User: The target is the nucleoid-associated protein F4048_01025 from Gammaproteobacteria, and the binder is an antibody Fv. What is the site like?

Target: MKKINDLGDFLGQAQQMQAHMQQLQSEITKTEVVGESGAGLVRLTMNGAHEVLKVSVDPSLMNPEESEILEELIAAAANDAARRVEAAHQKKMSEMAGGLGGLGGLARKLSG

Starting design: VH: EVQLVESGGGLVQPDGSLRLSCAVSGYIKSKAIQDNWIRQTPGKGLEWVASVFLPTKLNYNPSVKGRITISRDGSKNTFYLQMNSLRAEDTAVYYCAKMNVLPSPAYFDVWGQGTLVTVSS VL: DIQLTQSPSSLSASVGDRVTITCRASKSVSRYGSDYLNWYQQKPGRAPKLLIYAASSLQSGVPSRFSGSGSGTDFTLTISSLQPEDFATYYCQQSRAYPLTFGQGTKVEIK

This is the structural model for those sequences.
């Protein structure tokens, strides 16, 4: 009887943690970063789902003679944004690992 | 590999003029490169002087405002620093350097070995 | 203008010593979560050479004994075990805003 109540409590806490993890994952996906290249002449906004939301291009790049340079800078800004997304993901996962430490202790207690 | 060689330095009188050249050799894969001049003195250390990236993107240190012009000659793979109304404080070793502007942040990737400009009294 | 102040201006050290150089900016050099601060090494009679970019990223070909840290306005270059070829002058440089600026340099000499 006592063991059944302990298992029910653990499962309830695990379900609440699952919902919390799903909410955090949604927040990570919505987080926006700005990648840049060309010393700021190109900026690109990307979210945690790696969707490009906006590209800003300085007017000095908007002519046919500069098209190859512009293409390089857009690619670089996208790559920079992707690196910043990955950094933001790692930061959020690190924060979640710290919060999970308490549940890890509970899980070991139930398994032991 | 990319190499930069400065030329045109020397002794010049106050209010005189000099034109420095930076000859560029070797393969440059990216066109996203800013050309720069940086000068160095014992008293002020390293000081960025001027840069050019696009024909419409020229930048100058306020300390050289109106006296110095950077330009680029793509047909000769060379860029220049025209220096006018020279003063004693312009005495320095002048480096040409290329800044890679693809990454964020940008940094000076390749440097020449420098050319000495001396403005005598 | 963003002024960069290095400390110390010079130091004497022995081979094997741990060396720490600081760079303080008058305004933040951060943008979009990155620090626009670079470190260069210059030996006498030679042009500067890039060591560290973006505060902490090691340039290709630079020995791992060099490391950078800090953010915003306060940055540190560390040489974990000084080698004979590391006696040089070190400069920080910011590319956050024009005019581009350098620190005044830190000379590392043999004790």
């Amino acid at each position: 009887m006592k063991k059944i109540n302990d298992l029910g409590d653990f499962l309830g806490q695990a379900q609440q943690m699952q919902a919390h993890m799903q909410q955090l994952q949604s927040e990570i996906t919505k987080t926006e970063v700005v990648g840049e290249s060309g010393a700021g002449l190109v900026r690109l906004t990307m979210n945690g789902a790696h969707e490009v939301l906006k590209v800003s291009v300085d007017p000095s790049l908007m002519n046919p003679e500069e098209s190859e340079i512009l293409e390089e800078l857009i690619a670089a800004a996208a790559n920079d944004a992707a690196r910043r997304v990955e950094a933001a993901h790692q930061k959020k996962m690190s924060e979640m690992a710290g919060g999970l430490g308490g549940l890890g202790g509970l899980a070991r207690k139930l398994s032991g | 590999e990319v190499q930069l060689v400065e030329s045109g330095g020397g002794l010049v009188q106050p209010d005189g003029s000099l034109r420095l050249s930076c000859a560029v050799s070797g393969y440059i894969k990216s066109k996203a490169i800013q050309d720069n001049w940086i000068r160095q003195t014992p008293g002020k250390g390293l000081e960025w002087v001027a840069s050019v990236f696009l024909p419409t993107k020229l930048n100058y240190n306020p300390s050289v405002k109106g006296r110095i012009t950077i330009s680029r000659d793509g047909s000769k793979n060379t860029f220049y620093l025209q220096m006018n109304s020279l003063r004693a404080e312009d005495t320095a070793v002048y480096y040409c350097a290329k800044m890679n502007v693809l990454p964020s942040p940008a940094y000076f990737d390749v440097w020449g070995q420098g050319t000495l400009v001396t403005v005598s009294s | 203008d963003i002024q960069l102040t290095q400390s110390p201006s010079s130091l004497s050290a022995s081979v094997g010593d741990r060396v720490t150089i600081t760079c303080r900016a008058s305004k933040s050099v951060s943008r979009y979560g990155s620090d626009y601060l670079n470190w260069y090494q210059q030996k006498p009679g030679r042009a500067p050479k890039l060591l560290i970019y973006a505060a902490s990223s090691l340039q290709s070909g630079v020995p791992s004994r060099f490391s950078g840290s800090g953010s915003g306005t306060d940055f540190t270059l560390t040489i974990s075990s000084l080698q004979p070829e590391d006696f040089a002058t070190y400069y920080c440089q910011q590319s956050r805003a024009y005019p581009l600026t350098f620190g005044q340099g830190t000379k590392v000499e043999i004790k």

Advisor: It spans helices, strands and loops, mixing acidic E36, D58, E68 and E72 with hydrophobic L41, I69 and L73 and basic R43 and R84. Structures and outcomes here are all computed, with nothing measured in a lab. Binder residues carry HC or LC for heavy or light chain, numbered sequentially along each; unlabelled residues are the target's.

User: Is R to H at LC position 31 a gain-of-affinity swap?

Advisor: Yes, predicted affinity improves. In CDR-L1, histidine replaces arginine's salt bridge to E36 with a hydrogen bond, and its backbone bonds to R84. LC Y36 also gains a bond to R84, which may contribute. This mutant becomes the best design so far.

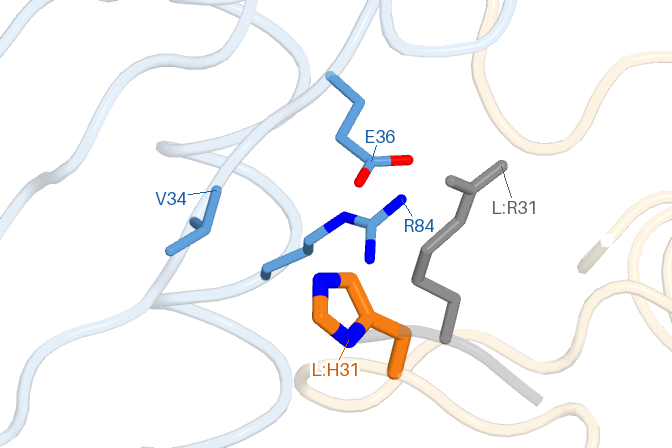
R to H at LC position 31 with V34, E36 and R84, the old side chain gray, the new orange and target residues blue. These views use one predicted model apiece and draw its polar contacts as dashes; the text counts only contacts that most of the models share.

User: Would P to Y at HC position 105 hurt how this binder sticks?

Advisor: Yes, it's predicted to hurt. The CDR-H3 proline only grazes R84, and tyrosine finds no lasting contact. Proline's rigidity may help shape the loop.

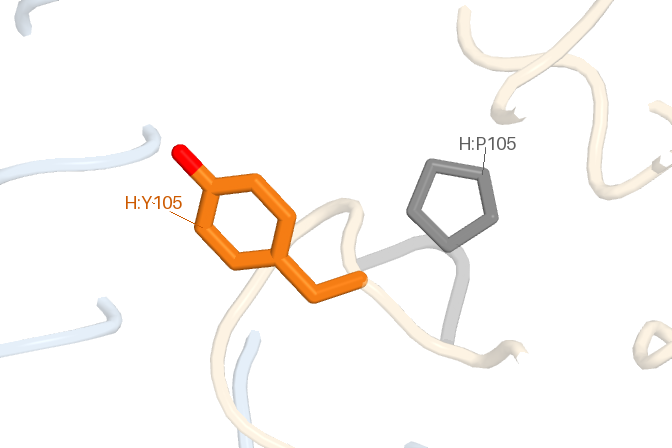
P to Y at HC position 105, with the old binder overlaid on the new pose.

User: Might Y to T at LC position 36 make binding poorer?

Advisor: Yes, poorer binding is expected. This CDR-L1 tyrosine hydrogen-bonds to E36 and R84. Threonine holds neither, probably because it is too short.

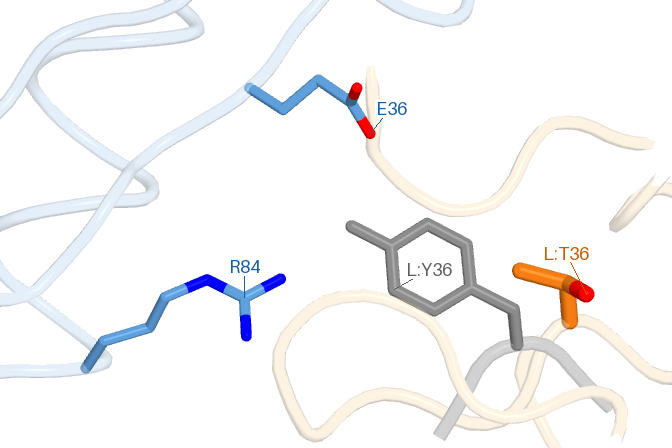
Y to T at LC position 36, with E36 and R84.

User: For L to Y at HC position 102, which way does binding move?

Advisor: Downward: predicted binding deteriorates. Both side chains rest against E72 and A76 from CDR-H3, so the contacts don't explain the loss.

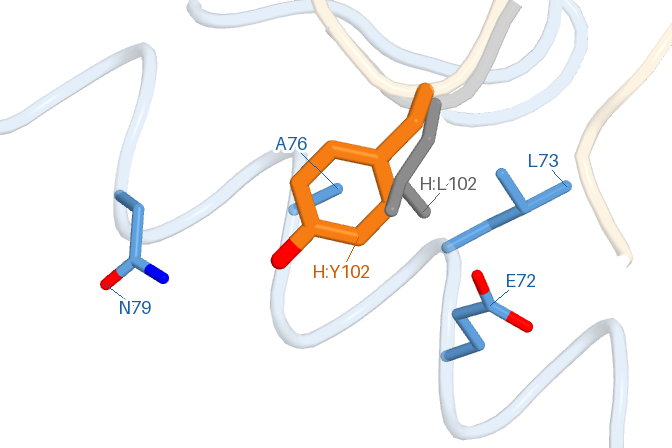
L to Y at HC position 102, with E72, L73, A76 and N79.

User: Does L to R at HC position 102, with Y to D at LC position 36, gain affinity?

Advisor: No, predicted affinity is about unchanged. Arginine keeps the A76 contact and adds a salt bridge to E72 and a hydrogen bond to its backbone. Aspartate loses tyrosine's hydrogen bonds and puts negative charge beside E36. A gain and a loss may cancel, and neither swap is kept.

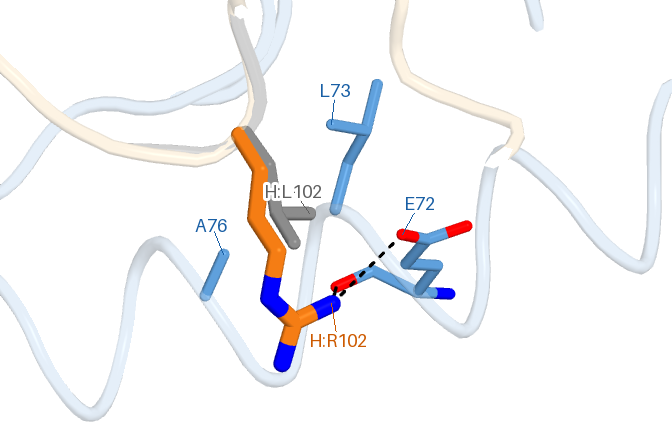
L to R at HC position 102, with E72, L73 and A76.

User: Would L to I at HC position 54 hurt binding?

Advisor: Yes, it's expected to hurt. Isoleucine retains this CDR-H2 position's contacts with S60 and L61 and adds E66, so the contacts offer no clear cause.

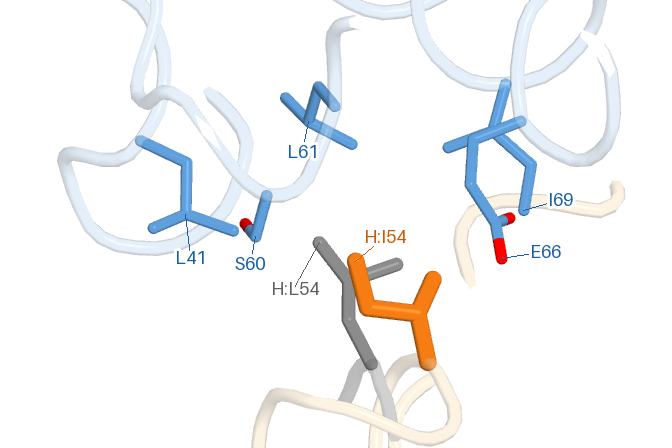
L to I at HC position 54, with S60, L61 and E66.

User: Might the mutant with L to W at HC position 54 and S to R at LC position 34 bind more poorly?

Advisor: Yes, far poorer binding is expected. The leucine lies against S60 and L61, and the CDR-L1 serine brushes R84, but the mutant cannot be placed reliably on the target. Tryptophan's bulk or repulsion between arginines could be responsible, though both are guesses.

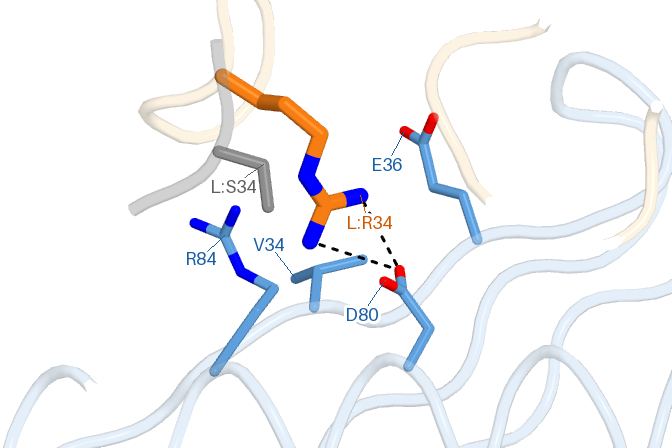
S to R at LC position 34, with V34, E36, D80 and R84.

User: For S to R at HC position 30, what is the direction of any change?

Advisor: There is no real change in predicted binding, so serine stays. Its hydrogen bond from CDR-H1 to E72 disappears and arginine finds no stable partner, suggesting that the bond is dispensable.

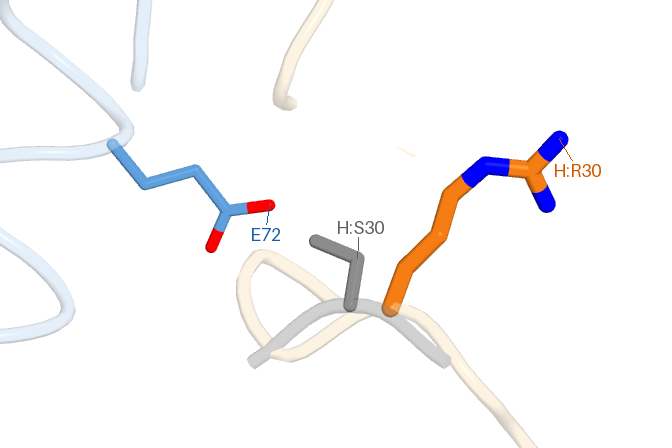
S to R at HC position 30, with E72.

User: Does S to K at HC position 30, with Y to D at LC position 32, gain affinity?

Advisor: Yes, predicted affinity improves. Lysine gives up the E72 bond without replacing it. In CDR-L1, where tyrosine lies against V33 and V34, aspartate touches V33 and R84 and hydrogen-bonds to the V34 backbone. A small acid may suit the surroundings of basic R84, but this pair cannot apportion credit. Both swaps enter the best design so far.

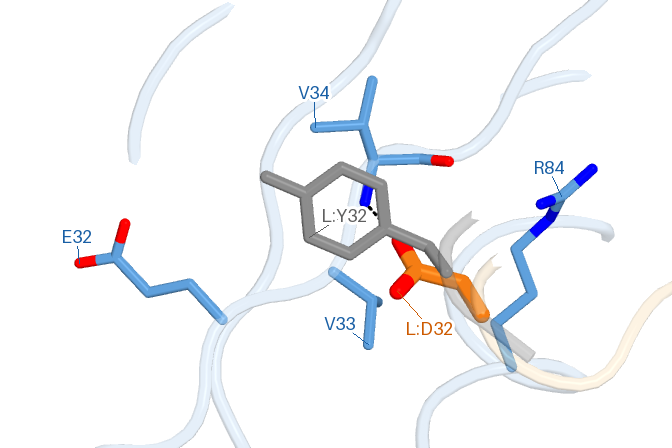
Y to D at LC position 32, with E32, V33, V34 and R84.

User: Would F to L at HC position 53 hurt how it sticks?

Advisor: Yes, it's predicted to hurt. The CDR-H2 phenylalanine nestles against G38, L41 and L73, whereas leucine only skims G38 and L41. The ring probably fills this hydrophobic patch better.

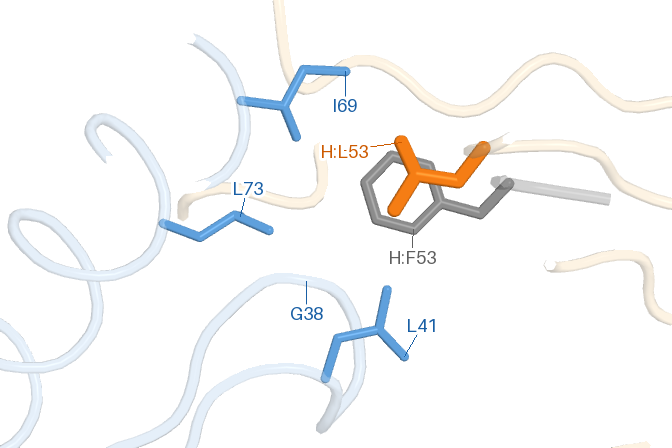
F to L at HC position 53, with G38, L41, I69 and L73.

User: Might H to R at LC position 31, with D to F at LC position 32, weaken binding?

Advisor: Yes, weaker binding is expected. Arginine trades a backbone bond to R84 for a salt bridge to E36. Phenylalanine lies against V34, E36 and R43 and bonds to R84 through its backbone, but lacks aspartate's bond to V34, a possible cost.

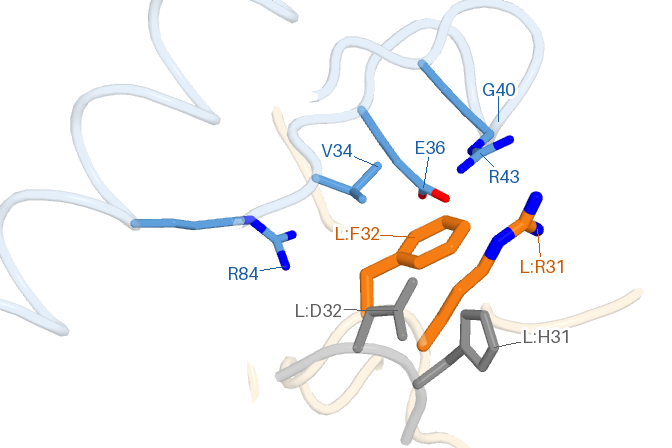
H to R at LC position 31 and D to F at LC position 32, with V34, E36, R43 and R84, the old binder overlaid on the new pose.

User: For H to R at LC position 31 alone, which way does binding move?

Advisor: Upward: predicted binding improves, making this the best design so far. Arginine keeps the backbone bond to R84, pairs with E36 and bonds to the V34 backbone, despite lying near positive R43 and R84. Histidine is favored beside the original LC Y32, so perhaps LC D32 now offsets arginine's charge. The result also points to phenylalanine as the previous mutant's liability.

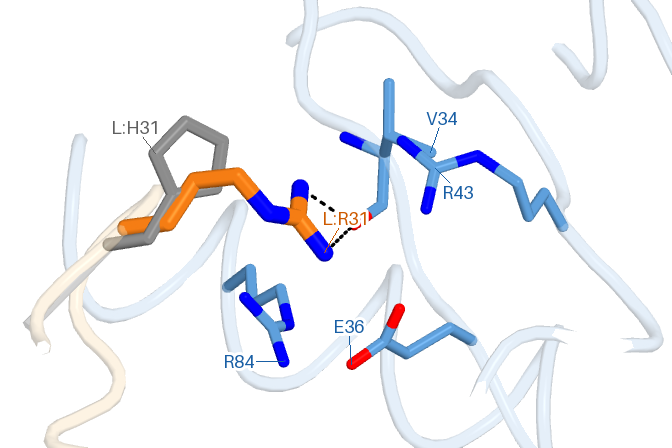
H to R at LC position 31, with V34, E36, R43 and R84.

User: Does R to Y at LC position 31, with Y to N at LC position 36, raise affinity?

Advisor: No, predicted affinity falls sharply. The new tyrosine hydrogen-bonds to E36 and R43 but cannot form arginine's salt bridge, while asparagine loses the bonds to E36 and R84. Either swap or both may be responsible.

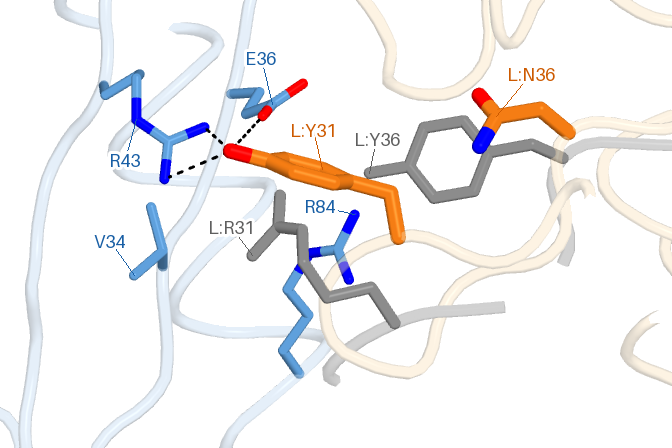
R to Y at LC position 31 and Y to N at LC position 36, with V34, E36, R43 and R84.

User: Would D to M at LC position 32 hurt binding?

Advisor: Yes, it's predicted to hurt badly. Methionine touches V34, E36 and R84, but the hydrogen bond to the V34 backbone goes, along with the negative charge. As with phenylalanine, nonpolar bulk seems a poor substitute.

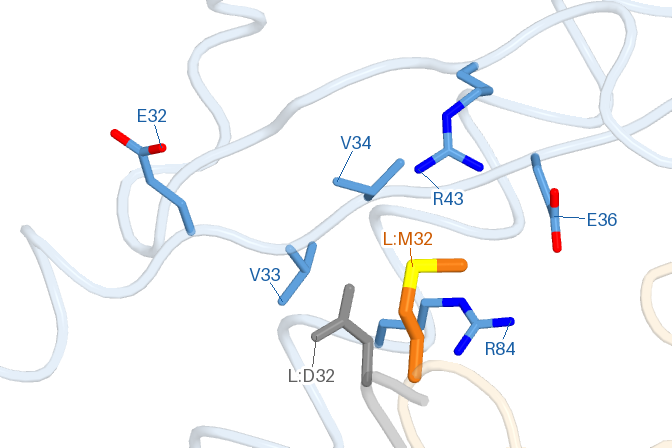
D to M at LC position 32, with V33, V34, E36 and R84.

User: Might T to S at HC position 56 make binding poorer?

Advisor: Yes, much poorer binding is expected. Both residues only brush S60 from CDR-H2, so direct contacts don't explain it. HC F53 loses G38 and LC R31 loses V34, which may reflect a wider shift.

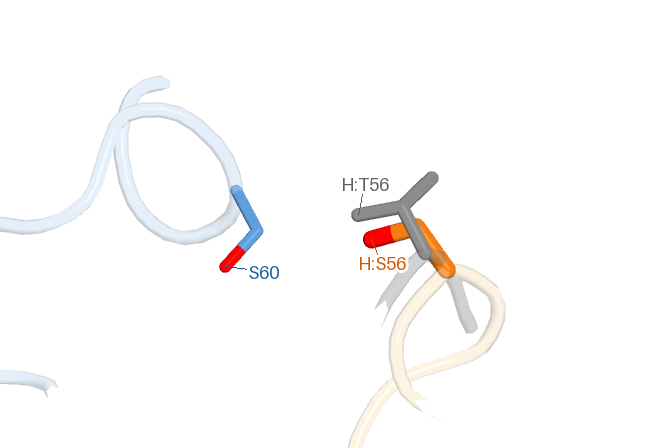
T to S at HC position 56, with S60.

User: For K to R at HC position 31, which way does binding go?

Advisor: Neither way: predicted binding is similar, and lysine stays. It forms salt bridges from CDR-H1 to E68 and E72, while arginine pairs only with E68. Keeping a positive charge may be enough.

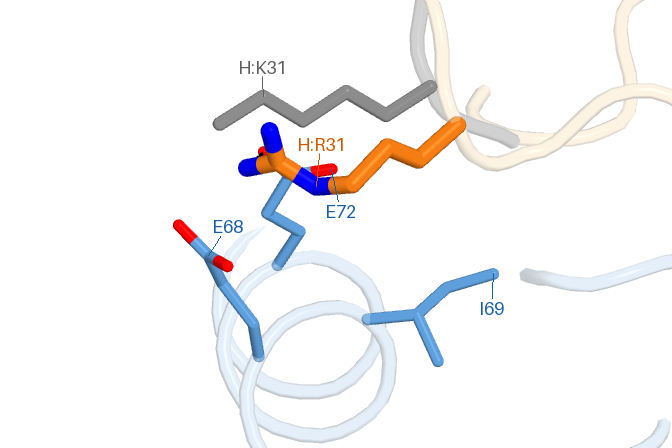
K to R at HC position 31, with E68, I69 and E72.

User: Is A to L at HC position 32 a gain-of-affinity swap?

Advisor: No, it greatly reduces predicted affinity. The CDR-H1 alanine lightly touches I69 and L73. Leucine makes no lasting contact, and HC F53 loses G38 and I69, so the added bulk may disturb neighboring packing.

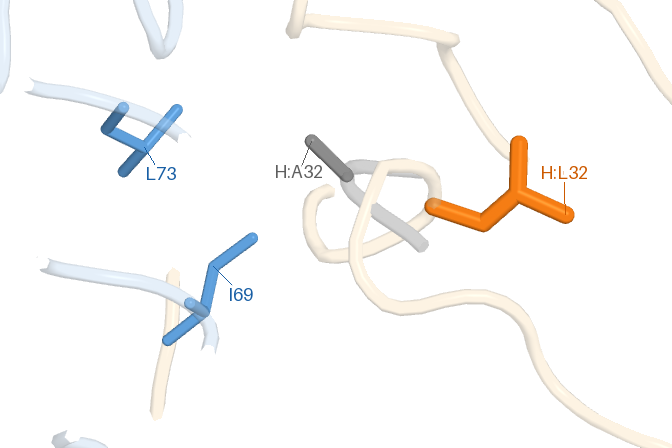
A to L at HC position 32, with I69 and L73.

User: Which design is best overall?

Advisor: The one with S to K at HC position 30 and Y to D at LC position 32, and the original LC R31 restored. It is predicted to bind far better than the start, with a confidently modelled interface.

Final design: VH: EVQLVESGGGLVQPDGSLRLSCAVSGYIKKKAIQDNWIRQTPGKGLEWVASVFLPTKLNYNPSVKGRITISRDGSKNTFYLQMNSLRAEDTAVYYCAKMNVLPSPAYFDVWGQGTLVTVSS VL: DIQLTQSPSSLSASVGDRVTITCRASKSVSRDGSDYLNWYQQKPGRAPKLLIYAASSLQSGVPSRFSGSGSGTDFTLTISSLQPEDFATYYCQQSRAYPLTFGQGTKVEIK

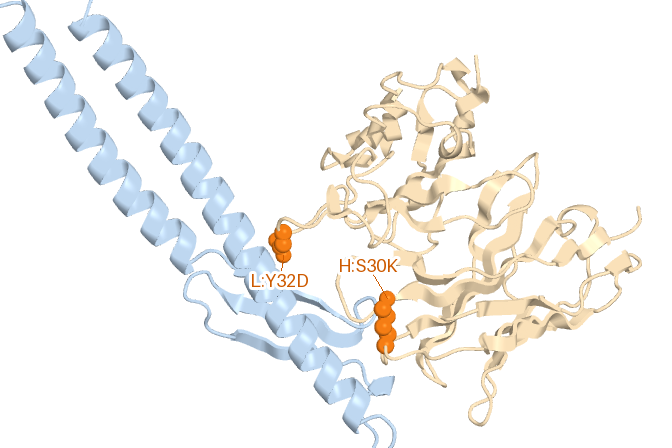
The whole final complex, target pale blue and binder pale orange, with side chains that differ from the start as orange spheres.

User: What does this target want from a binder?

Advisor: Around V34, E36 and R84, the predictions favor a polar network: a small acid at LC D32, a positive LC R31 beside it, and hydroxyls from LC Y36, LC S34 and HC S104.

Elsewhere they favor aromatic HC F53 on the hydrophobic patch, and leucines at HC positions 54 and 102, though arginine may also suit the latter. HC V101 bonds backbone to backbone with G38, while positive HC K31 meets E68 and E72, and HC K57 meets D58.

They disfavor nonpolar bulk at LC position 32, shortening LC Y36 or HC F53, and enlarging HC A32. They also favor keeping HC T56 and HC P105, even though these hardly touch the target.